# Fitting a minibinder to a phospholipase surface

The binder covers a largely helical surface, where leucine, valine and glycine residues lie among polar and charged neighbours. It belongs to the target, basic phospholipase A2 PA-9C-like isoform X1 from Ptychodera flava. All structures and binding effects here are computed, not measured, and may be mistaken.

Target sequence: MAFRTVARHKVLGLLFGLCFLTTHCFAEEDNTELEDEVSEETVGAQNLLQFGGMILCTTRRNPLDYNNYGCYCGKGGSGRAVDGVDRCCETHDRCYSNAIKNHGCPSWYVYVASYNAVCTRCLPLWSYGFHHRRKCKHAVCQCDSEAAKCFARNTYNRSYKGYDKKKNC

Starting three-helix binder: DEEFFRLYQENDINMKKAKRAFKRKDAAKAQKYYDKIIAILKEISAKYAHDESSRAFMAGIMESMTEQVNKKMAKL

Here is the predicted structure of the unmutated complex.
């Protein structure tokens, strides 16, 4: 049966973080509980805007330049990283996986979690009070901070924007 | 780009103000700041989304935000 969970799950499939970092941006199974918790966290995909803000803060480059780059930046995640920027994205993907495994993040939550930061400086865990996902929020912040700093240390190569991941990864 | 940086900073402030207004059940103020957030995202998309992939991504974010704002405002 073709997967026909129509576009009614637009909130999940169109979030920048979901599309940027996972091959499963558009998982459309039973999403009722997922959609409710996503709505609670994301007054407009706060994580996406915060990560983009970190990138802008450190690199002074348009954060959209890091979407759909190489084998690991944006949708997808396989093969050999093409350069330093792409290795930043690969490391960021693994950092999110570690947050899911060890810091209490539901797999979908890493793409929508809001967190407390100034530029790339993540505020301490206590800044979240007793929020039940405070460890997850803090871990996601650290992943994004390290990726943004990593981008700043590496040369951006425009030829890897729009890279054919199916062919070359 | 200093303009891009300023737009991002303004939207971070707008998000904090919208969240605070929503928690206080101030529907008019919450809607005011949500509208500002959407307007700035439209400006970012128009000025900085230079390829089809980036434009589609920004359109998706704006659509997603509009849906979530409507959902949250319906709870007030």
């Amino acid at each position: 049966m073709a997967f026909r969970t129509v576009a009614r799950h637009k909130v999940l499939g169109l979030l920048f973080g979901l599309c940027f970092l996972t091959t499963h941006c558009f998982a459309e199974e039973d999403n009722t509980e997922l959609e409710d918790e996503v709505s609670e966290e994301t007054v407009g995909a706060q994580n996406l805007l915060q990560f983009g803000g970190m990138i802008l803060c450190t690199t002074r480059r348009n954060p959209l330049d890091y979407n759909n780059y190489g084998c690991y930046c944006g949708k997808g995640g396989s093969g050999r990283a093409v350069d330093g920027v792409d290795r930043c994205c690969e490391t960021h993907d693994r950092c999110y996986s570690n947050a899911i495994k060890n810091h209490g993040c539901p797999s979908w939550y890493v793409y929508v979690a809001s967190y407390n930061a100034v530029c790339t400086r993540c505020l301490p865990l206590w800044s979240y009070g007793f929020h039940h996902r405070r460890k997850c929020k803090h871990a996601v912040c650290q992943c994004d901070s390290e990726a943004a700093k990593c981008f700043a240390r590496n040369t951006y190569n425009r030829s890897y924007k729009g890279y054919d991941k199916k062919k070359n990864c | 780009d200093e303009e891009f940086f300023r737009l991002y900073q303004e939207n971070d402030i707008n998000m904090k103000k919208a969240k605070r207004a929503f928690k206080r059940k101030d529907a008019a103020k919450a809607q005011k700041y949500y509208d500002k957030i959407i307007a700035i995202l439209k400006e970012i998309s128009a000025k900085y989304a230079h390829d089809e992939s980036s434009r589609a991504f920004m359109a998706g974010i704006m659509e997603s935000m509009t849906e979530q704002v409507n959902k949250k405002m319906a709870k007030l």

## The leucine surface and its rim

Problem: Binder Phe57, in helix 3, rests against target Cys19, Leu48 and Leu64. Briefly, what does Phe57 to Leu do to binding?

Solution: It improves predicted binding and gives the new working design. Leu57 grazes target Leu14, Leu15, Leu48, Leu64 and Asn67, the binder shifts, and its Ser53 hydrogen-bonds to target Asn67. A smaller hydrophobic side chain probably lets the helix settle better.

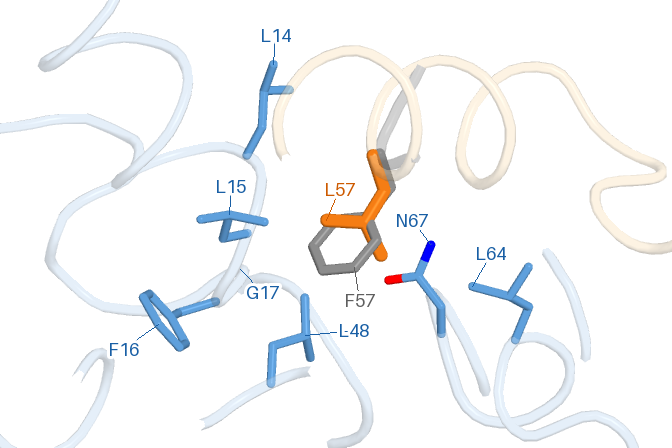
Phe57 to Leu near target Leu14, Leu15, Leu48 and Leu64, with the old side chain gray, the new orange and the target blue. Only one of the repeated predictions is pictured each time, with dashes for its possible hydrogen bonds; the text follows the consensus of the predictions, so the two can differ.

Problem: Binder Met15 contacts target Gln46 and Leu49, while binder Ala49, in a loop, brushes target Leu64. Identify the impact of Met15 to Leu with Ala49 to Val.

Solution: Predicted binding strength falls sharply, and neither replacement is kept. The binder cannot be placed reliably, so there are no contacts to show which is responsible.

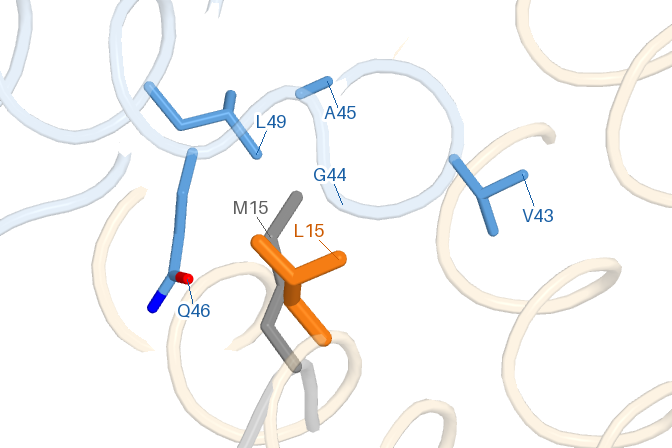
Met15 to Leu beside target Val43, Gln46 and Leu49.

Problem: Binder Leu41, in helix 2, leans on target Leu49. Does Leu41 to Lys give the target a stronger partner than the working design?

Solution: No, a far weaker one is predicted, so Leu41 stays. No dependable binding position emerges. Lysine probably forces a charge into a hydrophobic contact, and may also disturb the binder's own packing.

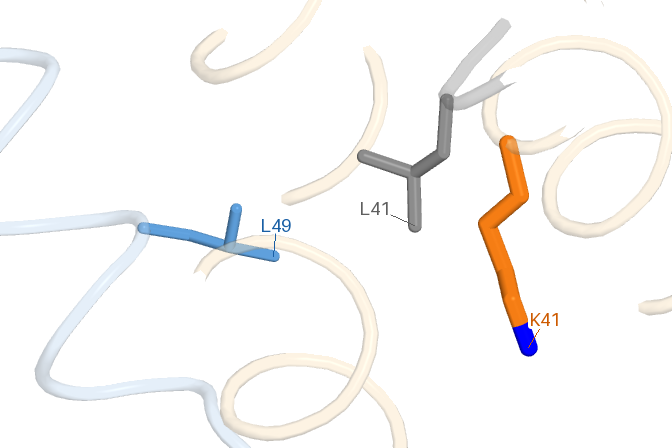
Leu41 to Lys, overlaid on the earlier design's pose, beside target Leu49.

Problem: Binder Tyr48 makes a backbone hydrogen bond to target Asn62, and binder Glu63 just reaches target Phe3. Does Tyr48 to Val with Glu63 to Met improve or worsen binding?

Solution: It greatly worsens modelled binding and is discarded. Val48 keeps the bond and packs against target Asn62, while Met63 has no lasting contact. These contacts do not explain the drop.

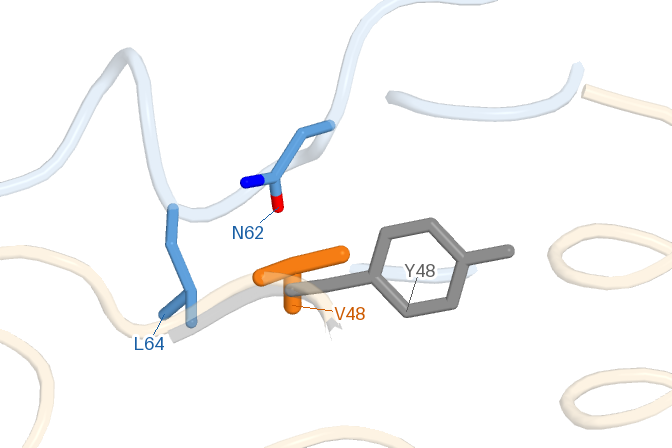
Tyr48 to Val near target Asn62 and Leu64.

Problem: In binder helix 3, Met58 meets target Leu64 and Glu67 meets target Arg4. In short, how does Met58 to Leu with Glu67 to Asp affect binding?

Solution: Essentially no effect is predicted, and the working design stands. Leu58 only skims target Leu64, and the shorter Asp67 makes no steady contact, suggesting that neither original contact has to be close.

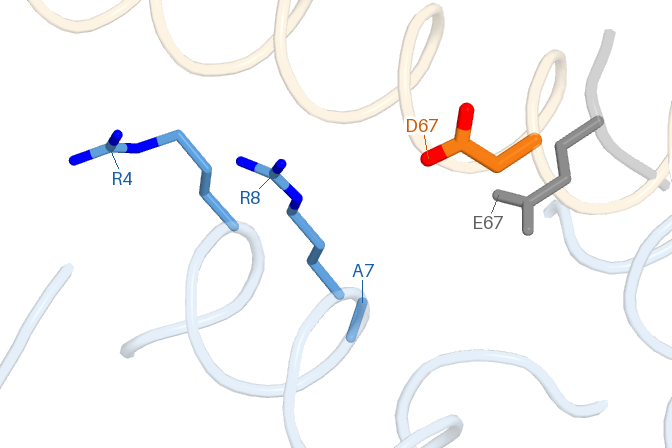
Glu67 to Asp near target Arg4, Ala7 and Arg8.

Problem: Binder Ser54 sits against target Leu64, one of several leucines that binder Leu57 lightly touches. What is the impact of Ser54 to Gln with Leu57 to Phe?

Solution: Computed binding strength decreases, so both are dropped. Gln54 hydrogen-bonds to target Asp65 and the Leu64 backbone, and Phe57 meets target Leu64 and Asn67. However, the binder shifts and its Ser53 loses the bond to target Asn67. The ring is a plausible cause, given the earlier comparison at position 57, though Gln54 may contribute.

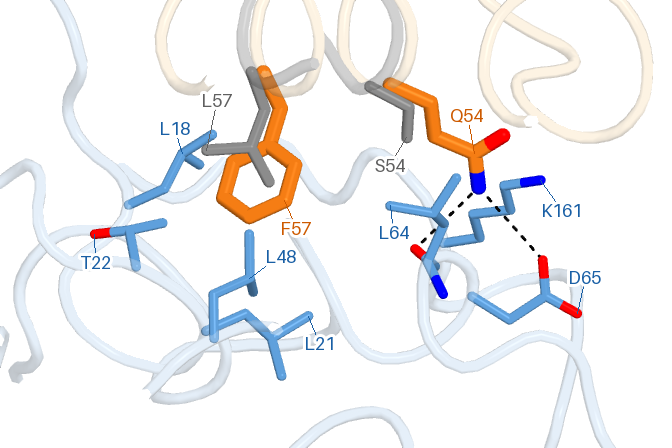
Leu57 to Phe and Ser54 to Gln among target Leu48, Leu64, Asp65 and Lys161.

## The target's Val43 loop and the helix beyond it

Problem: Binder Asp1 shares a backbone hydrogen bond with target Arg60, and binder Gln68 grazes target Val38 and Thr42. Does Asp1 to Met with Gln68 to Ser make a stronger partner?

Solution: Yes, a stronger one is predicted, and it becomes the working design. Met1 lies along target Arg60, Arg61 and Asn62. Ser68 touches target Val43 and hydrogen-bonds to the backbone of target Thr42 and Gly44. A short hydroxyl side chain seems to suit this loop, but either replacement could supply the gain.

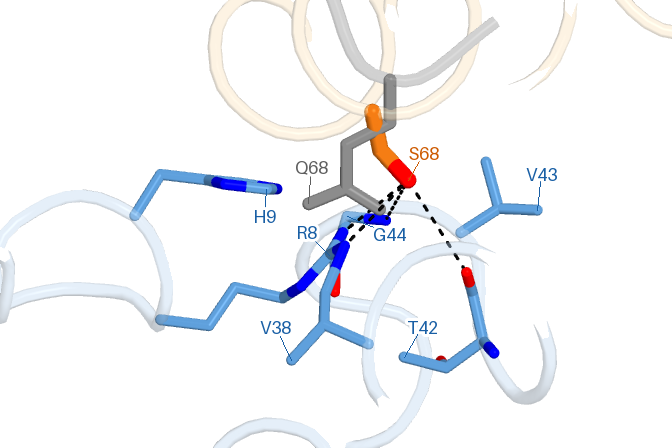
Gln68 to Ser beside target Val38, Thr42, Val43 and Gly44.

Problem: Binder Ser64 brushes target Gly44 and Ala45, while binder Met65 contacts target Val43 and Leu49. Is binding improved or worsened by Ser64 to Gln with Met65 to Val?

Solution: Neither; the prediction looks neutral, and the pair is not kept. Gln64 bonds to the backbone of target Ala45, but Val65 retains only target Val43, and binder Ser68 loses its bond to target Gly44. Gains and losses may cancel.

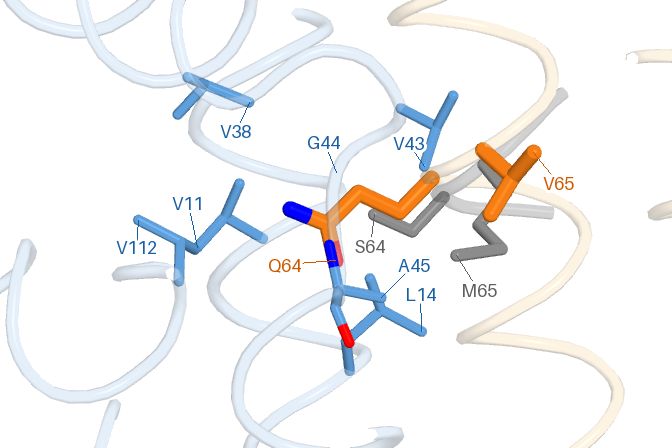
Ser64 to Gln and Met65 to Val near target Val43, Gly44 and Ala45.

Problem: Binder Tyr8, in helix 1, covers target Leu49, Gly52, Gly53 and Leu56 and bonds to the Leu49 backbone. Binder Lys75 forms a salt bridge with target Asp36. Briefly, what does Tyr8 to Ser with Lys75 to Asn do?

Solution: It impairs predicted binding and is set aside. The binder moves, Ser8 scarcely reaches target Leu49, and Asn75 has no stable partner. Glycines leave room for a broad ring, so uncovering them may be costly, as may losing the salt bridge.

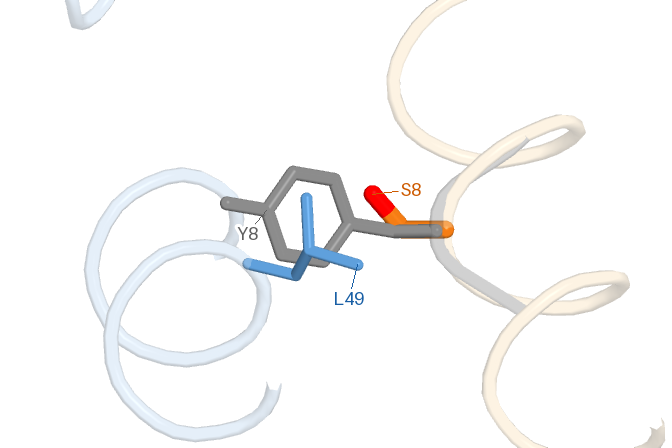
Tyr8 to Ser beside target Leu49, with the old binder overlaid on the new pose.

Problem: In binder helix 1, Phe4 touches target Leu56, Asn62 and Pro63, and Met15 touches target Val43 and Gln46. Identify the impact of Phe4 to Leu with Met15 to Phe.

Solution: Predicted binding strength increases, and both replacements carry forward. Leu4 keeps target Leu56 and Asn62, Phe15 meets target Gln46 and Leu49, and binder Ser53 and Ser54 bond to target Asn67. Moving bulk along the helix may seat the binder better.

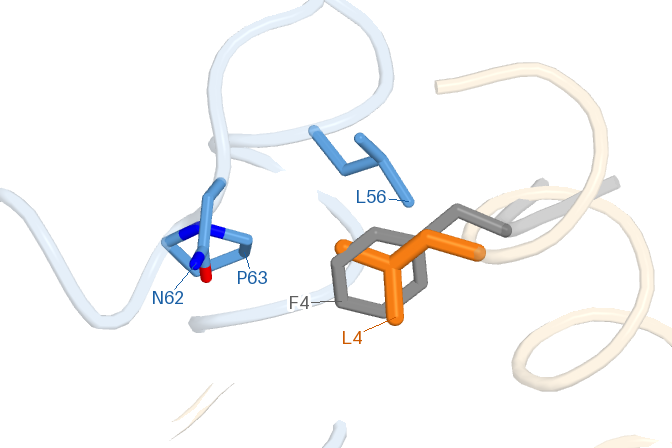
Phe4 to Leu against target Leu56, Asn62 and Pro63.

Problem: Binder Ala49 skims target Leu64, and binder Met65 rests on target Val43. Would Ala49 to Gly with Met65 to Ile give the target a stronger partner?

Solution: Yes, a stronger partner is expected, and this becomes the working design. Both positions keep their contacts, while binder Lys19 gains a hydrogen bond to target Gln46, and binder Ser64 one to the backbone of target Ala45. Glycine may relax the binder's loop, or isoleucine may offer a firmer hydrophobic surface.

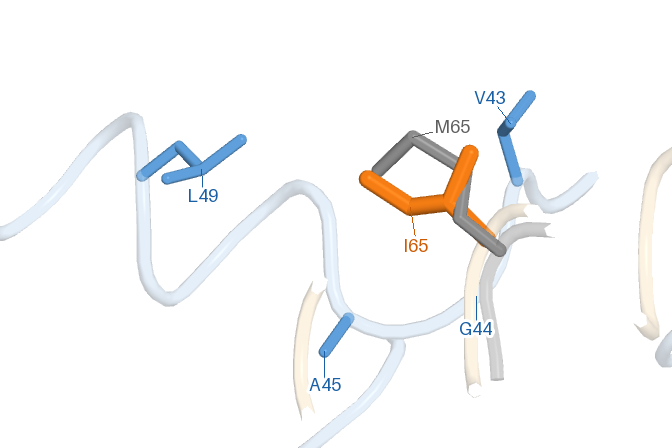
Met65 to Ile near target Val43, Gly44, Ala45 and Leu49.

Problem: Binder Tyr8 now lies over target Gly52, Gly53 and Leu56, and binder Lys75 hydrogen-bonds to target Ser39. Does Tyr8 to Phe with Lys75 to Tyr improve or worsen binding?

Solution: Neither, by prediction, so the working design stands. Phe8 covers the same patch plus target Leu49, and Tyr75 brushes target Val38 and Ser39. The ring at position 8 probably matters more than its hydroxyl.

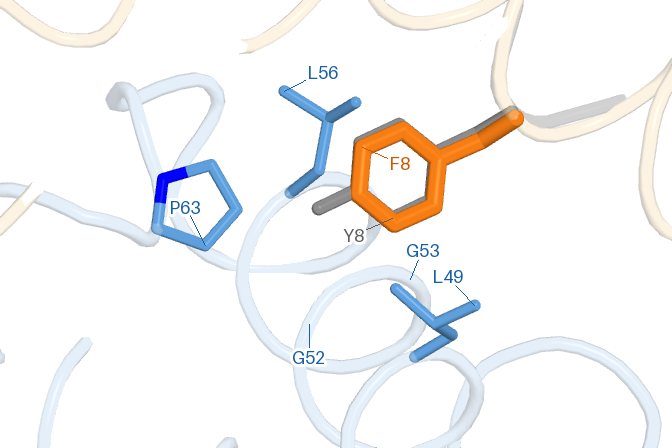
Tyr8 to Phe over target Leu49, Gly52, Gly53 and Leu56.

## Charged edges and flanking loops

Problem: Binder Phe5 contacts target Leu56, and binder Lys71 sits near the similarly charged target Arg8. In brief, how does Phe5 to Met with Lys71 to Ala affect binding?

Solution: No real effect is predicted, and neither is adopted. Met5 reaches target Leu56 and Arg60, while Ala71 makes no steady contact. Methionine seems an adequate hydrophobic substitute, and removing the repulsion brings no evident benefit in this pairing.

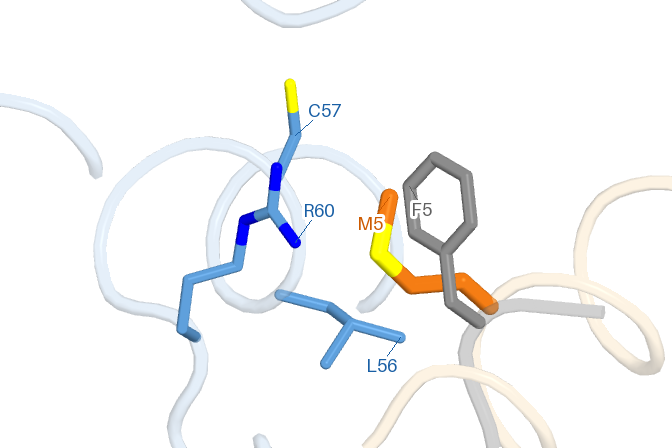
Phe5 to Met beside target Leu56, Cys57 and Arg60.

Problem: Target Lys161 forms a salt bridge with binder Asp51 and a hydrogen bond with binder Ser54, which also touches target Leu64. What is the impact of Asp51 to Asn with Ser54 to Ala?

Solution: Modelled binding strength decreases, and both are dropped. Asn51 hardly reaches target Lys161, and Ala54 keeps only target Leu64. Depriving the lysine of both a countercharge and a hydroxyl probably explains the loss.

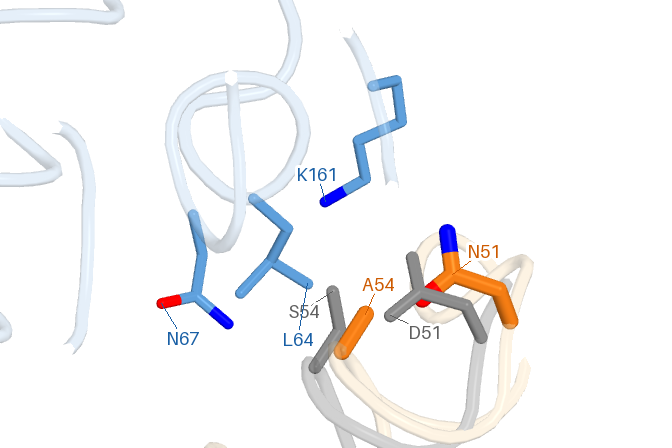
Ser54 to Ala and Asp51 to Asn near target Leu64, Asn67 and Lys161.

Problem: Binder Phe5 leans on target Leu56, and binder Ser64 bonds to the backbone of target Ala45. Does Phe5 to Ile with Ser64 to Phe make a stronger partner?

Solution: No, a weaker one is predicted, and it is not kept. Ile5 still meets target Leu56, while Phe64 trades the hydrogen bond for contact with target Val38, Ala45 and Val112. Binder Ser68 loses touch with target Val43, so the ring may crowd this loop, though Ile5 could share the blame.

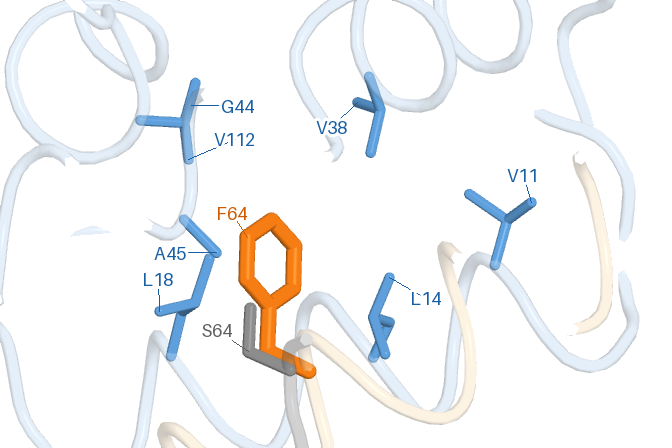
Ser64 to Phe among target Val38, Gly44, Ala45 and Val112.

Problem: Binder Met1 spans target Arg60 through Asn62, and binder Ser68 holds target Thr42 through Gly44. Does Met1 to His with Ser68 to Gln improve or worsen binding?

Solution: It worsens computed binding, so the working design stays. His1 touches only target Arg61, and Gln68 meets target Val38 and Gly44 without serine's hydrogen bonds. Glutamine may be too long here, but its effect is again inseparable from that of position 1.

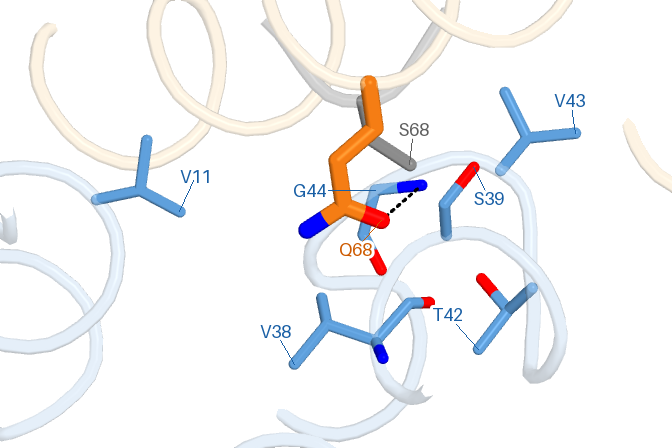
Ser68 to Gln beside target Val38, Thr42, Val43 and Gly44.

Problem: Binder Ser53 makes a backbone hydrogen bond to target Asn67 and touches target Asn68, while binder Met58 rests on target Leu64. Briefly, what does Ser53 to Leu with Met58 to Tyr do?

Solution: It severely impairs predicted binding and is discarded. Leu53 merely grazes target Asn68, Tyr58 stays on target Leu64, and binder Asp51 and Ser54 both release target Lys161. The added bulk may pry this polar cluster apart.

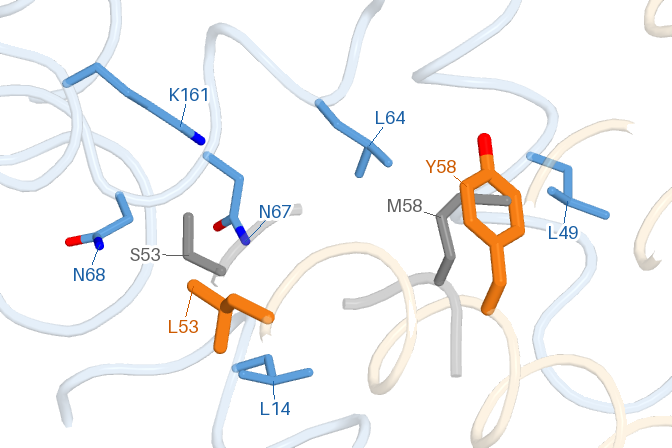
Ser53 to Leu and Met58 to Tyr near target Leu64, Asn67, Asn68 and Lys161.

## The whole interface

The best design overall is predicted to bind far better than the start. It combines Asp1 to Met, Phe4 to Leu, Met15 to Phe, Ala49 to Gly, Phe57 to Leu, Met65 to Ile and Gln68 to Ser.

Final sequence: MEELFRLYQENDINFKKAKRAFKRKDAAKAQKYYDKIIAILKEISAKYGHDESSRALMAGIMESITESVNKKMAKL

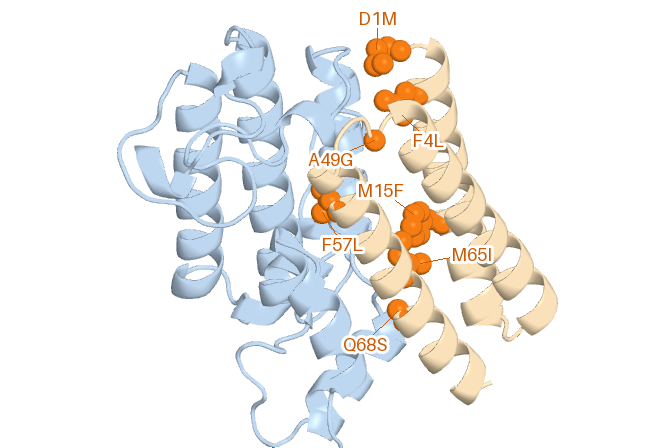
The final complex, with the target pale blue, the binder pale orange and side chains that differ from the start as orange spheres.

The predictions favor a hydrophobic centre: binder Leu4 and Phe5 on target Leu56, an aromatic ring at binder position 8 over target Gly52 and Gly53, binder Phe15, Leu41 and Ile61 around target Leu49, and binder Ile65 on target Val43. At the edges, they favor binder Met1 along the target's Arg60 loop and short polar side chains elsewhere: binder Asp51 and Ser54 for target Lys161, binder Ser53 by target Asn67, and binder Ser64 and Ser68 for the backbone of the target's Val43 loop.

The clearest things to avoid in the binder are lysine at 41 and phenylalanine in place of leucine at 57. Paired replacements add less certain warnings against extra bulk at 53 and 58, a ring at 64, glutamine at 68, valine at 48 or 49, a small residue at 8, and removing the partners of target Lys161.